Student: The target is a nucleotidyltransferase from the Terrabacteria group.

Target sequence: MLRDIAVGDRPLARGRLIAEIRAFLRRTGATEAILFGSYARGEARTWSDVDLIVISPRFQNLRFLDRLPALYDAWSILRPYPELLAYTPEEFEEARKQLGIERVAYREGIRITVDQPEAT

Starting minibinder: MEQVKRRLYSGFKTIVKVLRNALKKNKDIDYKDFYKLLDYFKELAKKNGFDELADIFDRFLKLMLDKKSPEEISKAIDELEKEFDKVFEKNQ

Computed backbone of the complex, before any changes:
Amino acid sequence: MLRDIAVGDRPLARGRLIAEIRAFLRRTGATEAILFGSYARGEARTWSDVDLIVISPRFQNLRFLDRLPALYDAWSILRPYPELLAYTPEEFEEARKQLGIERVAYREGIRITVDQPEAT
Amino acid sequence: MEQVKRRLYSGFKTIVKVLRNALKKNKDIDYKDFYKLLDYFKELAKKNGFDELADIFDRFLKLMLDKKSPEEISKAIDELEKEFDKVFEKNQ
Repeated sequence: MLRDIAVGDRPLARGRLIAEIRAFLRRTGATEAILFGSYARGEARTWSDVDLIVISPRFQNLRFLDRLPALYDAWSILRPYPELLAYTPEEFEEARKQLGIERVAYREGIRITVDQPEAT
Repeated sequence: MEQVKRRLYSGFKTIVKVLRNALKKNKDIDYKDFYKLLDYFKELAKKNGFDELADIFDRFLKLMLDKKSPEEISKAIDELEKEFDKVFEKNQ
């Protein structure tokens, strides 16, 4: 059951979103994510999806898109809902060498790790 | 349900984004990468009574099975996205 923790018709605050993403990483056993797109740029609207790349060595031996159903099942909030991509670290390093989503995320995104201390 | 609609929307947009990213990179597309996820969202839509959206996911899956050229795929994705957005807004 997805929680709706956004207030009124405003997009979820970025700091709160980052905390939810970190909790998501812990639930899935992934180590790292890159938040990009409108939420990273401060341009999100009430119903904007979150653009999120999830990076983990655990995705080795799974087909690229086969990684996603379990990740979607682990997402816990209604607003925003994610557009997920999942890479191993090696795949992401290779993918960002070319023009595409991965390079944009690398250059413009906010890197989120499960090991970073909470701001409390 | 609102939760299912959000999952279907985000899922469709994710698949389109991945495919467009692959086409932009001029990569050989392994269409097998798309089968399970398209089927996952098709079945999610079907189980929850979103038959028109389920049909769009099924047609998307069939497009992947057809092994068309990158240009044909790009054109077909554009049309599928237009139809998806229309059906999704109708069901809001």

Tutor: Every structure and outcome we discuss is a computed prediction, not a measurement.

Student: What happens with Gln3 to Arg and Arg7 to Lys, in the binder's first helix?

Tutor: The variant is inferior to the parent sequence by the score. Gln3 originally hydrogen-bonds to the backbone of target Leu2, and Arg7 to target Tyr81. Lysine's shorter reach might matter, but no reliable pose emerges to show it.

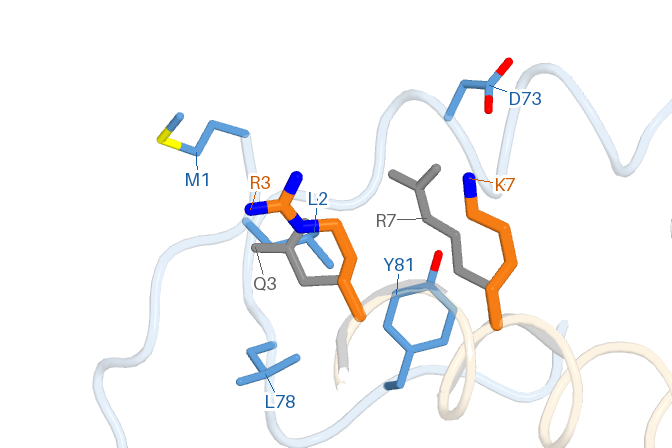
Gln3 to Arg and Arg7 to Lys near target Met1, Leu2 and Tyr81, with old side chains gray, new ones orange and target residues blue. In every panel, a dashed line is a polar contact in that particular model; the text follows the consensus of the predictions, so the two can differ.

Student: And Gln3 to Arg with Lys36 to Gln, in the second helix?

Tutor: It comes out behind in the prediction. Neutral glutamine cannot keep Lys36's salt bridge to target Asp66, but the pose is uncertain and either substitution could be responsible.

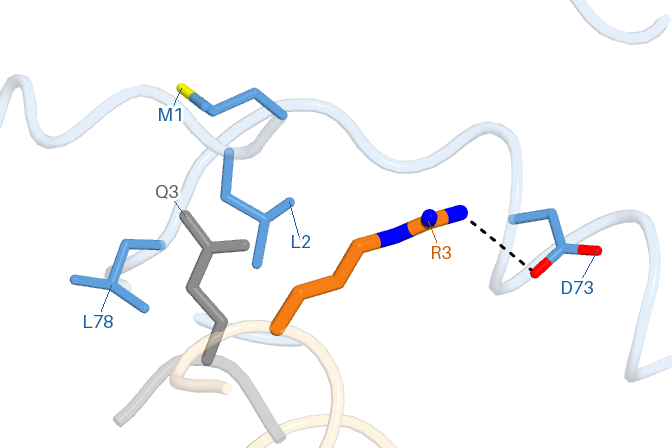
Gln3 to Arg beside target Met1 and Leu2.

Student: What about Arg6 to Glu, Lys25 to Arg and Phe88 to Tyr?

Tutor: That falls far behind. In the parent sequence, Arg6 rests against target Trp47, Leu78 and Tyr81, Lys25 pairs with target Glu102, and Phe88, in the fourth helix, makes no lasting contact. Without a dependable pose, the cause stays open.

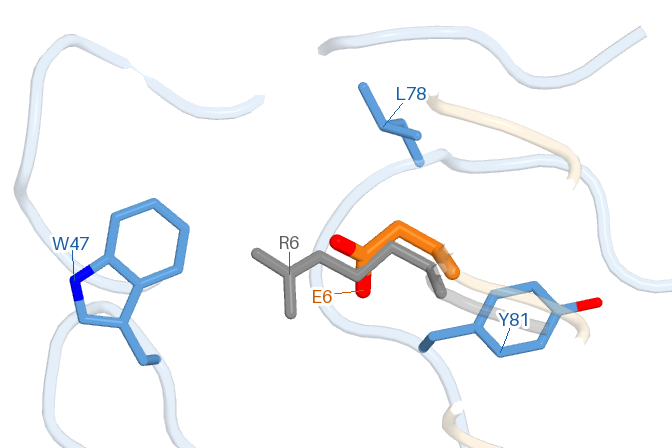
Arg6 to Glu near target Trp47, Leu78 and Tyr81.

Student: Arg6 to Asp with Phe34 to Tyr?

Tutor: By the score, it is inferior. Aspartate shortens position 6, and tyrosine adds a hydroxyl to a ring that touches the target's hydrophobic Leu65. Where either settles is unclear.

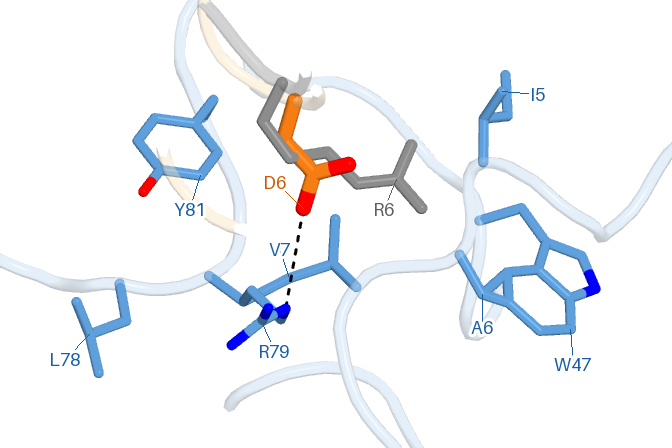
Arg6 to Asp near target Trp47, Leu78 and Tyr81.

Student: How do Lys13 to Phe and Lys25 to Leu fare?

Tutor: Far behind, with no trustworthy pose. Lys13 only grazes target Glu83, while Lys25 bonds to target Glu102 and the Ala95 backbone. Removing two positive charges near acidic residues may be costly.

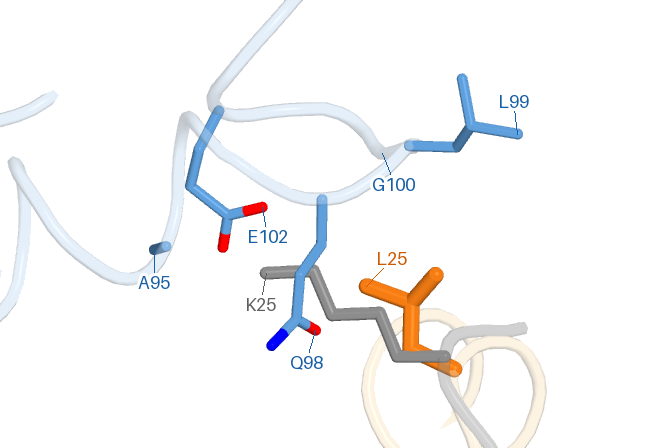
Lys25 to Leu near target Ala95 and Glu102.

Student: Arg7 to Met, Tyr40 to Leu and Phe41 to Lys?

Tutor: The variant is greatly inferior by the score. Besides Arg7's hydrogen bond, it gives up two second-helix rings: Tyr40 against target Pro69 and Asp73, and Phe41 against target Tyr72. Lost aromatic packing is a plausible cause, though the pose is unresolved.

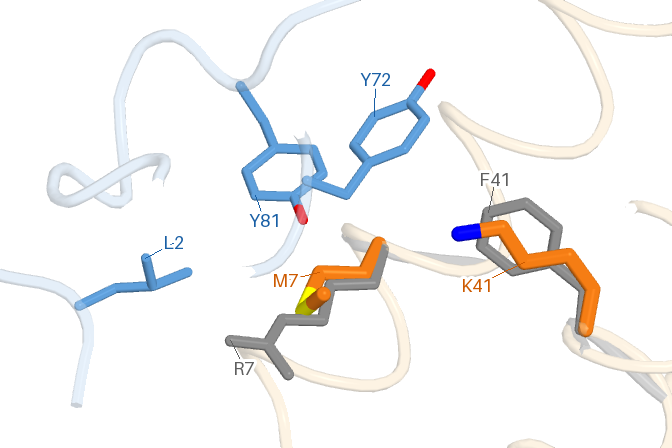
Arg7 to Met and Phe41 to Lys, overlaid on the earlier design's pose, near target Tyr72 and Tyr81.

Student: Glu2 to His, Arg7 to Gln and Lys17 to Gly?

Tutor: The prediction puts it far behind, without a firm pose. Glu2 hardly reaches the target, but Arg7 contacts target Tyr81, and Lys17 bridges target Asp51 and Glu83. Glycine removes those bridges and may loosen the helix.

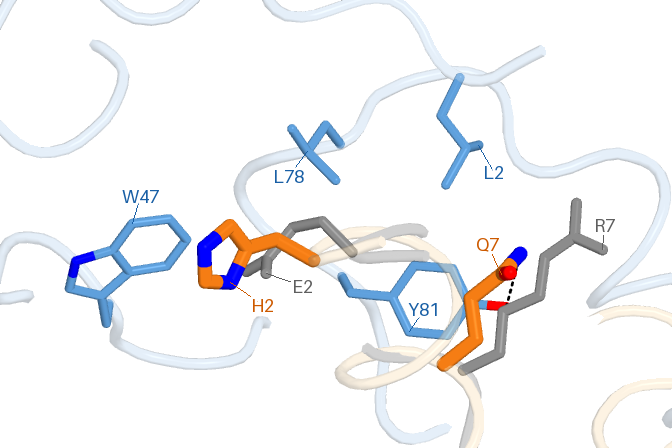
Arg7 to Gln and Glu2 to His near target Trp47, Leu78 and Tyr81.

Student: Arg6 to Lys with Ser10 to Trp?

Tutor: This is much inferior by the score. Lysine keeps the charge, while tryptophan replaces a small serine that hydrogen-bonds to target Asp49 and lies against target Tyr81. I suspect crowding, but no credible pose confirms it.

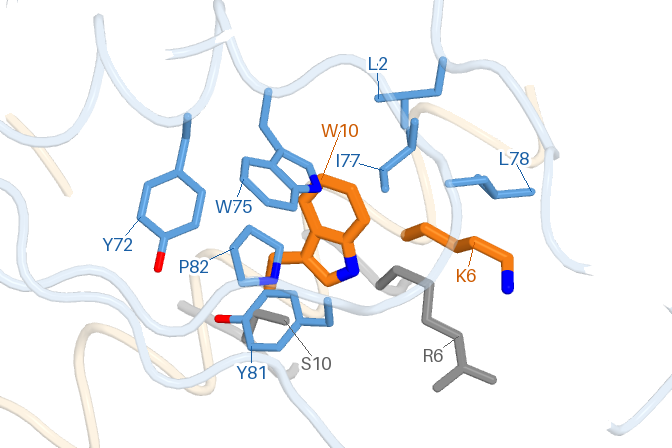
Ser10 to Trp and Arg6 to Lys near target Tyr72, Leu78 and Tyr81.

Student: Gln3 to His with Lys25 to Asn?

Tutor: It comes out behind, its placement uncertain. Both ends of the first helix change: Gln3 sits against target Met1 and Leu2, and asparagine lacks Lys25's charge for target Glu102.

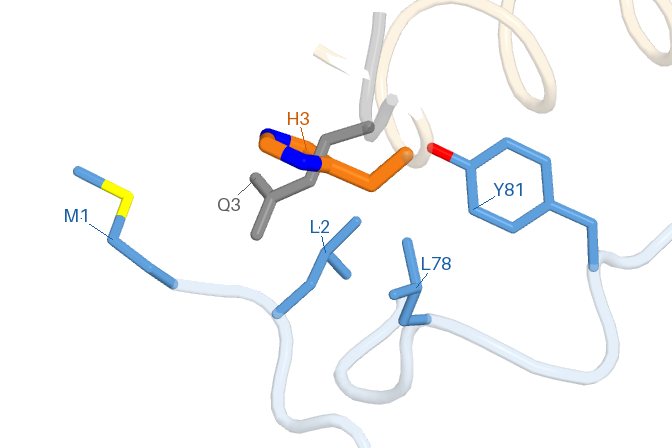
Gln3 to His beside target Met1 and Leu2.

Student: Arg7 to Lys with Asp33 to Tyr?

Tutor: Inferior by the score. Tyrosine cannot reproduce Asp33's salt bridge from the second helix to target Arg63, and Arg7's hold on target Tyr81 may suffer too. The pose is too doubtful to say.

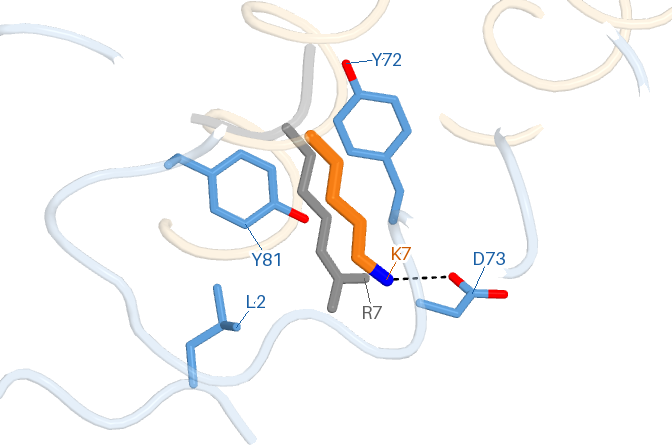
Arg7 to Lys near target Tyr72, Asp73 and Tyr81.

Student: Arg6 to Trp with Lys36 to His?

Tutor: This pair also lands behind. Tryptophan might seem suited to the target rings beside Arg6, but no convincing pose appears. Histidine, mostly neutral, probably forfeits the salt bridge to target Asp66.

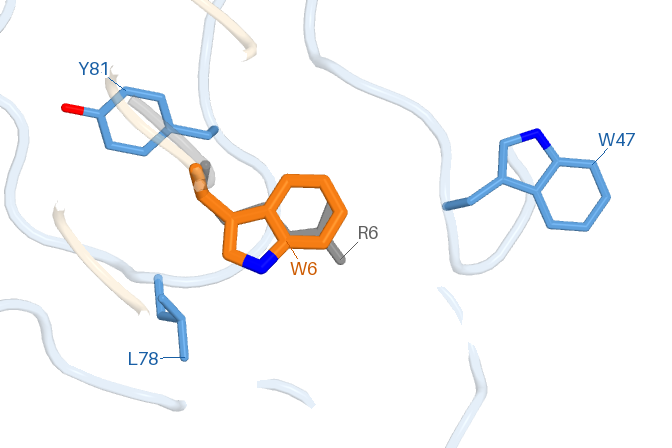
Arg6 to Trp near target Trp47, Leu78 and Tyr81.

Student: And Arg6 to Trp with Phe34 to Leu?

Tutor: Far behind, again without a settled pose. With the same tryptophan, shrinking Phe34 beside target Leu65 appears costlier than changing Lys36, perhaps because the ring also supports the binder's fold.

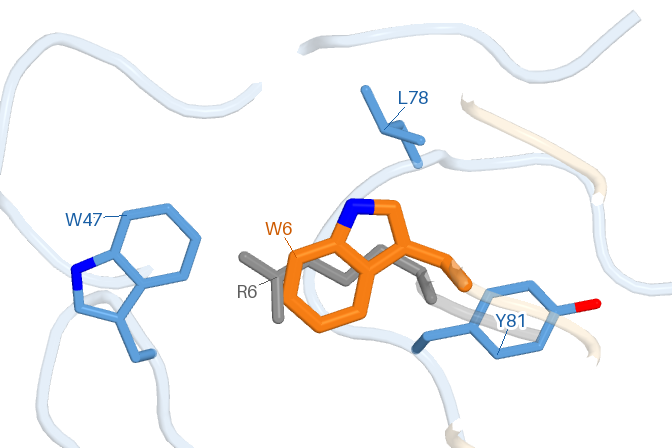
Arg6 to Trp among target Trp47, Leu78 and Tyr81.

Student: Asp30 to Glu, in the loop, with Lys32 to Met just beyond?

Tutor: It is about level by the score, so the parent sequence stays. Glutamate loses Asp30's salt bridge to target Arg63, and methionine, like lysine, merely brushes that arginine. The bridge seems dispensable, perhaps because Asp33 supplies another.

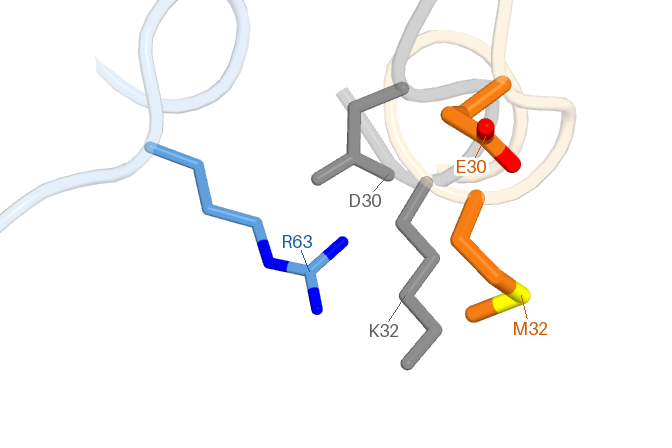
Lys32 to Met and Asp30 to Glu beside target Arg63.

Student: Tyr9 to Leu with Leu37 to Phe?

Tutor: The prediction is essentially a tie, and the starting design remains the parent sequence. Leucine loses Tyr9's contact with target Asp49, while phenylalanine keeps target Leu65 and Leu68 but loses Pro69. Binder Lys13 gains a bridge to Asp49, possibly compensating.

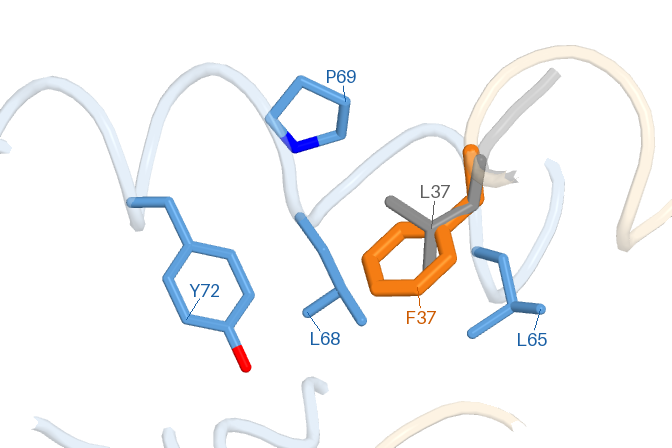
Leu37 to Phe near target Leu65, Leu68 and Pro69.

Student: Thr14 to Val, Lys36 to Asn and Leu37 to Ile?

Tutor: The variant comes out far ahead and becomes the parent sequence. In the first helix, valine trades threonine's hydrogen bond to target Tyr72 for packing against target Glu83. Asn36 hydrogen-bonds to target Asp66 in place of the salt bridge, and Ile37 keeps target Leu65 and Pro69 but not Leu68. Binder Arg7 also reaches the backbone of target Tyr72. A nonpolar residue at 14 may seat the helix better, but the three substitutions share the credit.

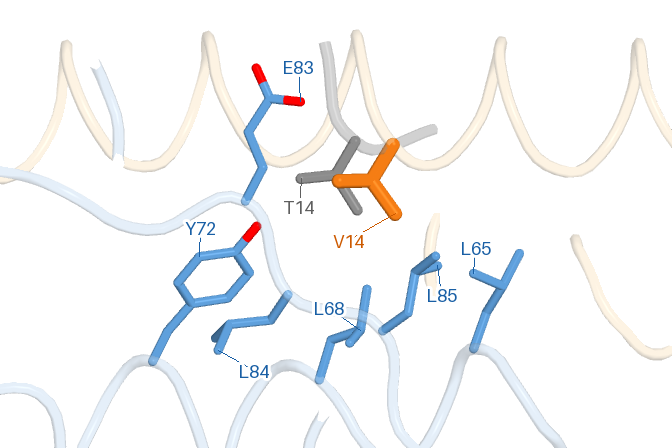
Thr14 to Val near target Leu65, Tyr72 and Glu83.

Student: What about Arg7 to Lys, Val14 to Thr and Phe34 to Trp?

Tutor: It is far inferior to the new parent sequence by the score. Arg7 bonds to target Tyr72, Asp73 and Tyr81, whereas lysine only skims the latter two. Thr14 regains its hydrogen bond to Tyr72, and Trp34 still touches target Leu65. Arginine's branched tip may sustain a network that lysine cannot, though no substitution is isolated.

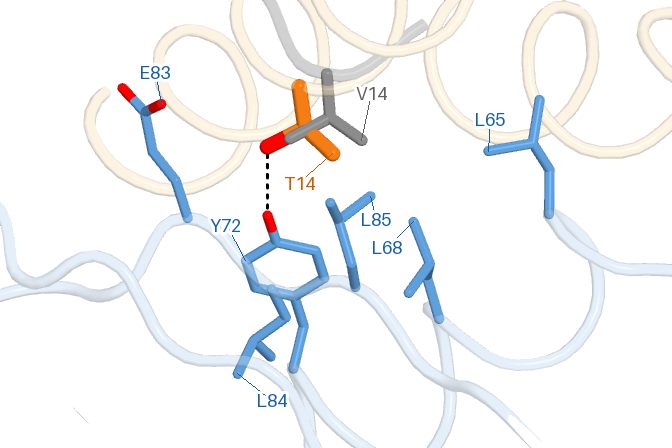
Val14 to Thr near target Leu65, Tyr72 and Glu83.

Student: Arg6 to Glu with Tyr9 to Arg?

Tutor: This comes out ahead, and both are kept. Tyr9 scarcely meets target Asp49, but arginine forms a salt bridge with it, as binder Lys13 now does too. Glu6 still lies against target Tyr81, yet loses the hydrogen bond to the target's Leu78 backbone and brings like charge near Asp49. The new bridges may outweigh that. Glu6 also appears in an earlier losing variant, so its companions seem to matter.

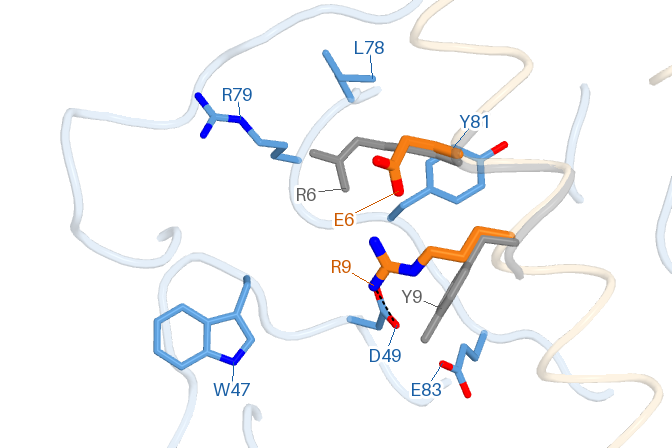
Arg6 to Glu and Tyr9 to Arg near target Asp49, Leu78 and Tyr81.

Student: Which design is best overall?

Tutor: That one, far superior to the start by the score, with a confidently predicted interface. It carries Arg6 to Glu, Tyr9 to Arg, Thr14 to Val, Lys36 to Asn and Leu37 to Ile.

Final sequence: MEQVKERLRSGFKVIVKVLRNALKKNKDIDYKDFYNILDYFKELAKKNGFDELADIFDRFLKLMLDKKSPEEISKAIDELEKEFDKVFEKNQ

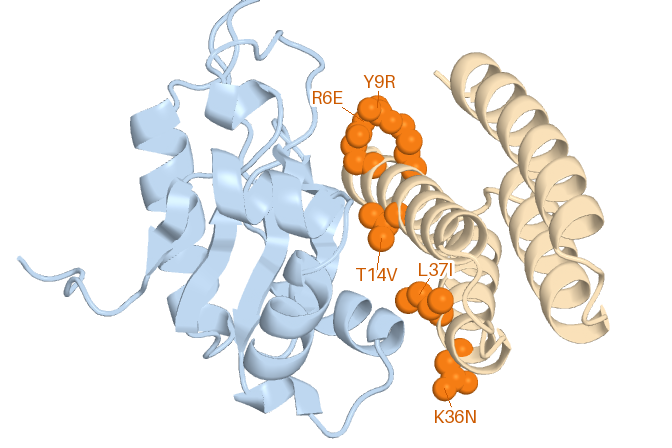
The final complex, with the target pale blue, the binder pale orange and side chains differing from the start as orange spheres.

Student: What does this target want from a binder?

Tutor: The predictions favor a first helix with positive side chains facing the target's acids: Arg7 at Asp73, Arg9 and Lys13 at Asp49, and Lys13 and Lys17 at Glu83. Between them, they favor a small Ser10 against target Tyr72 and Tyr81, and a nonpolar Val14.

Binder Val18, Phe34, Ile37, Tyr40 and Phe41 supply hydrophobic cover for target Phe64, Leu65, Pro69 and Tyr72. At the edges, binder Gln3 meets target Leu2, Asp33 pairs with target Arg63, and a neutral Asn36 suffices for target Asp66.

The predictions disfavor variants that replace Gln3, Arg7, Lys17, Lys25 or Phe34, put bulk at position 10, or remove the rings at 40 and 41. Since substitutions always come in groups, these are cautions rather than rules for single residues.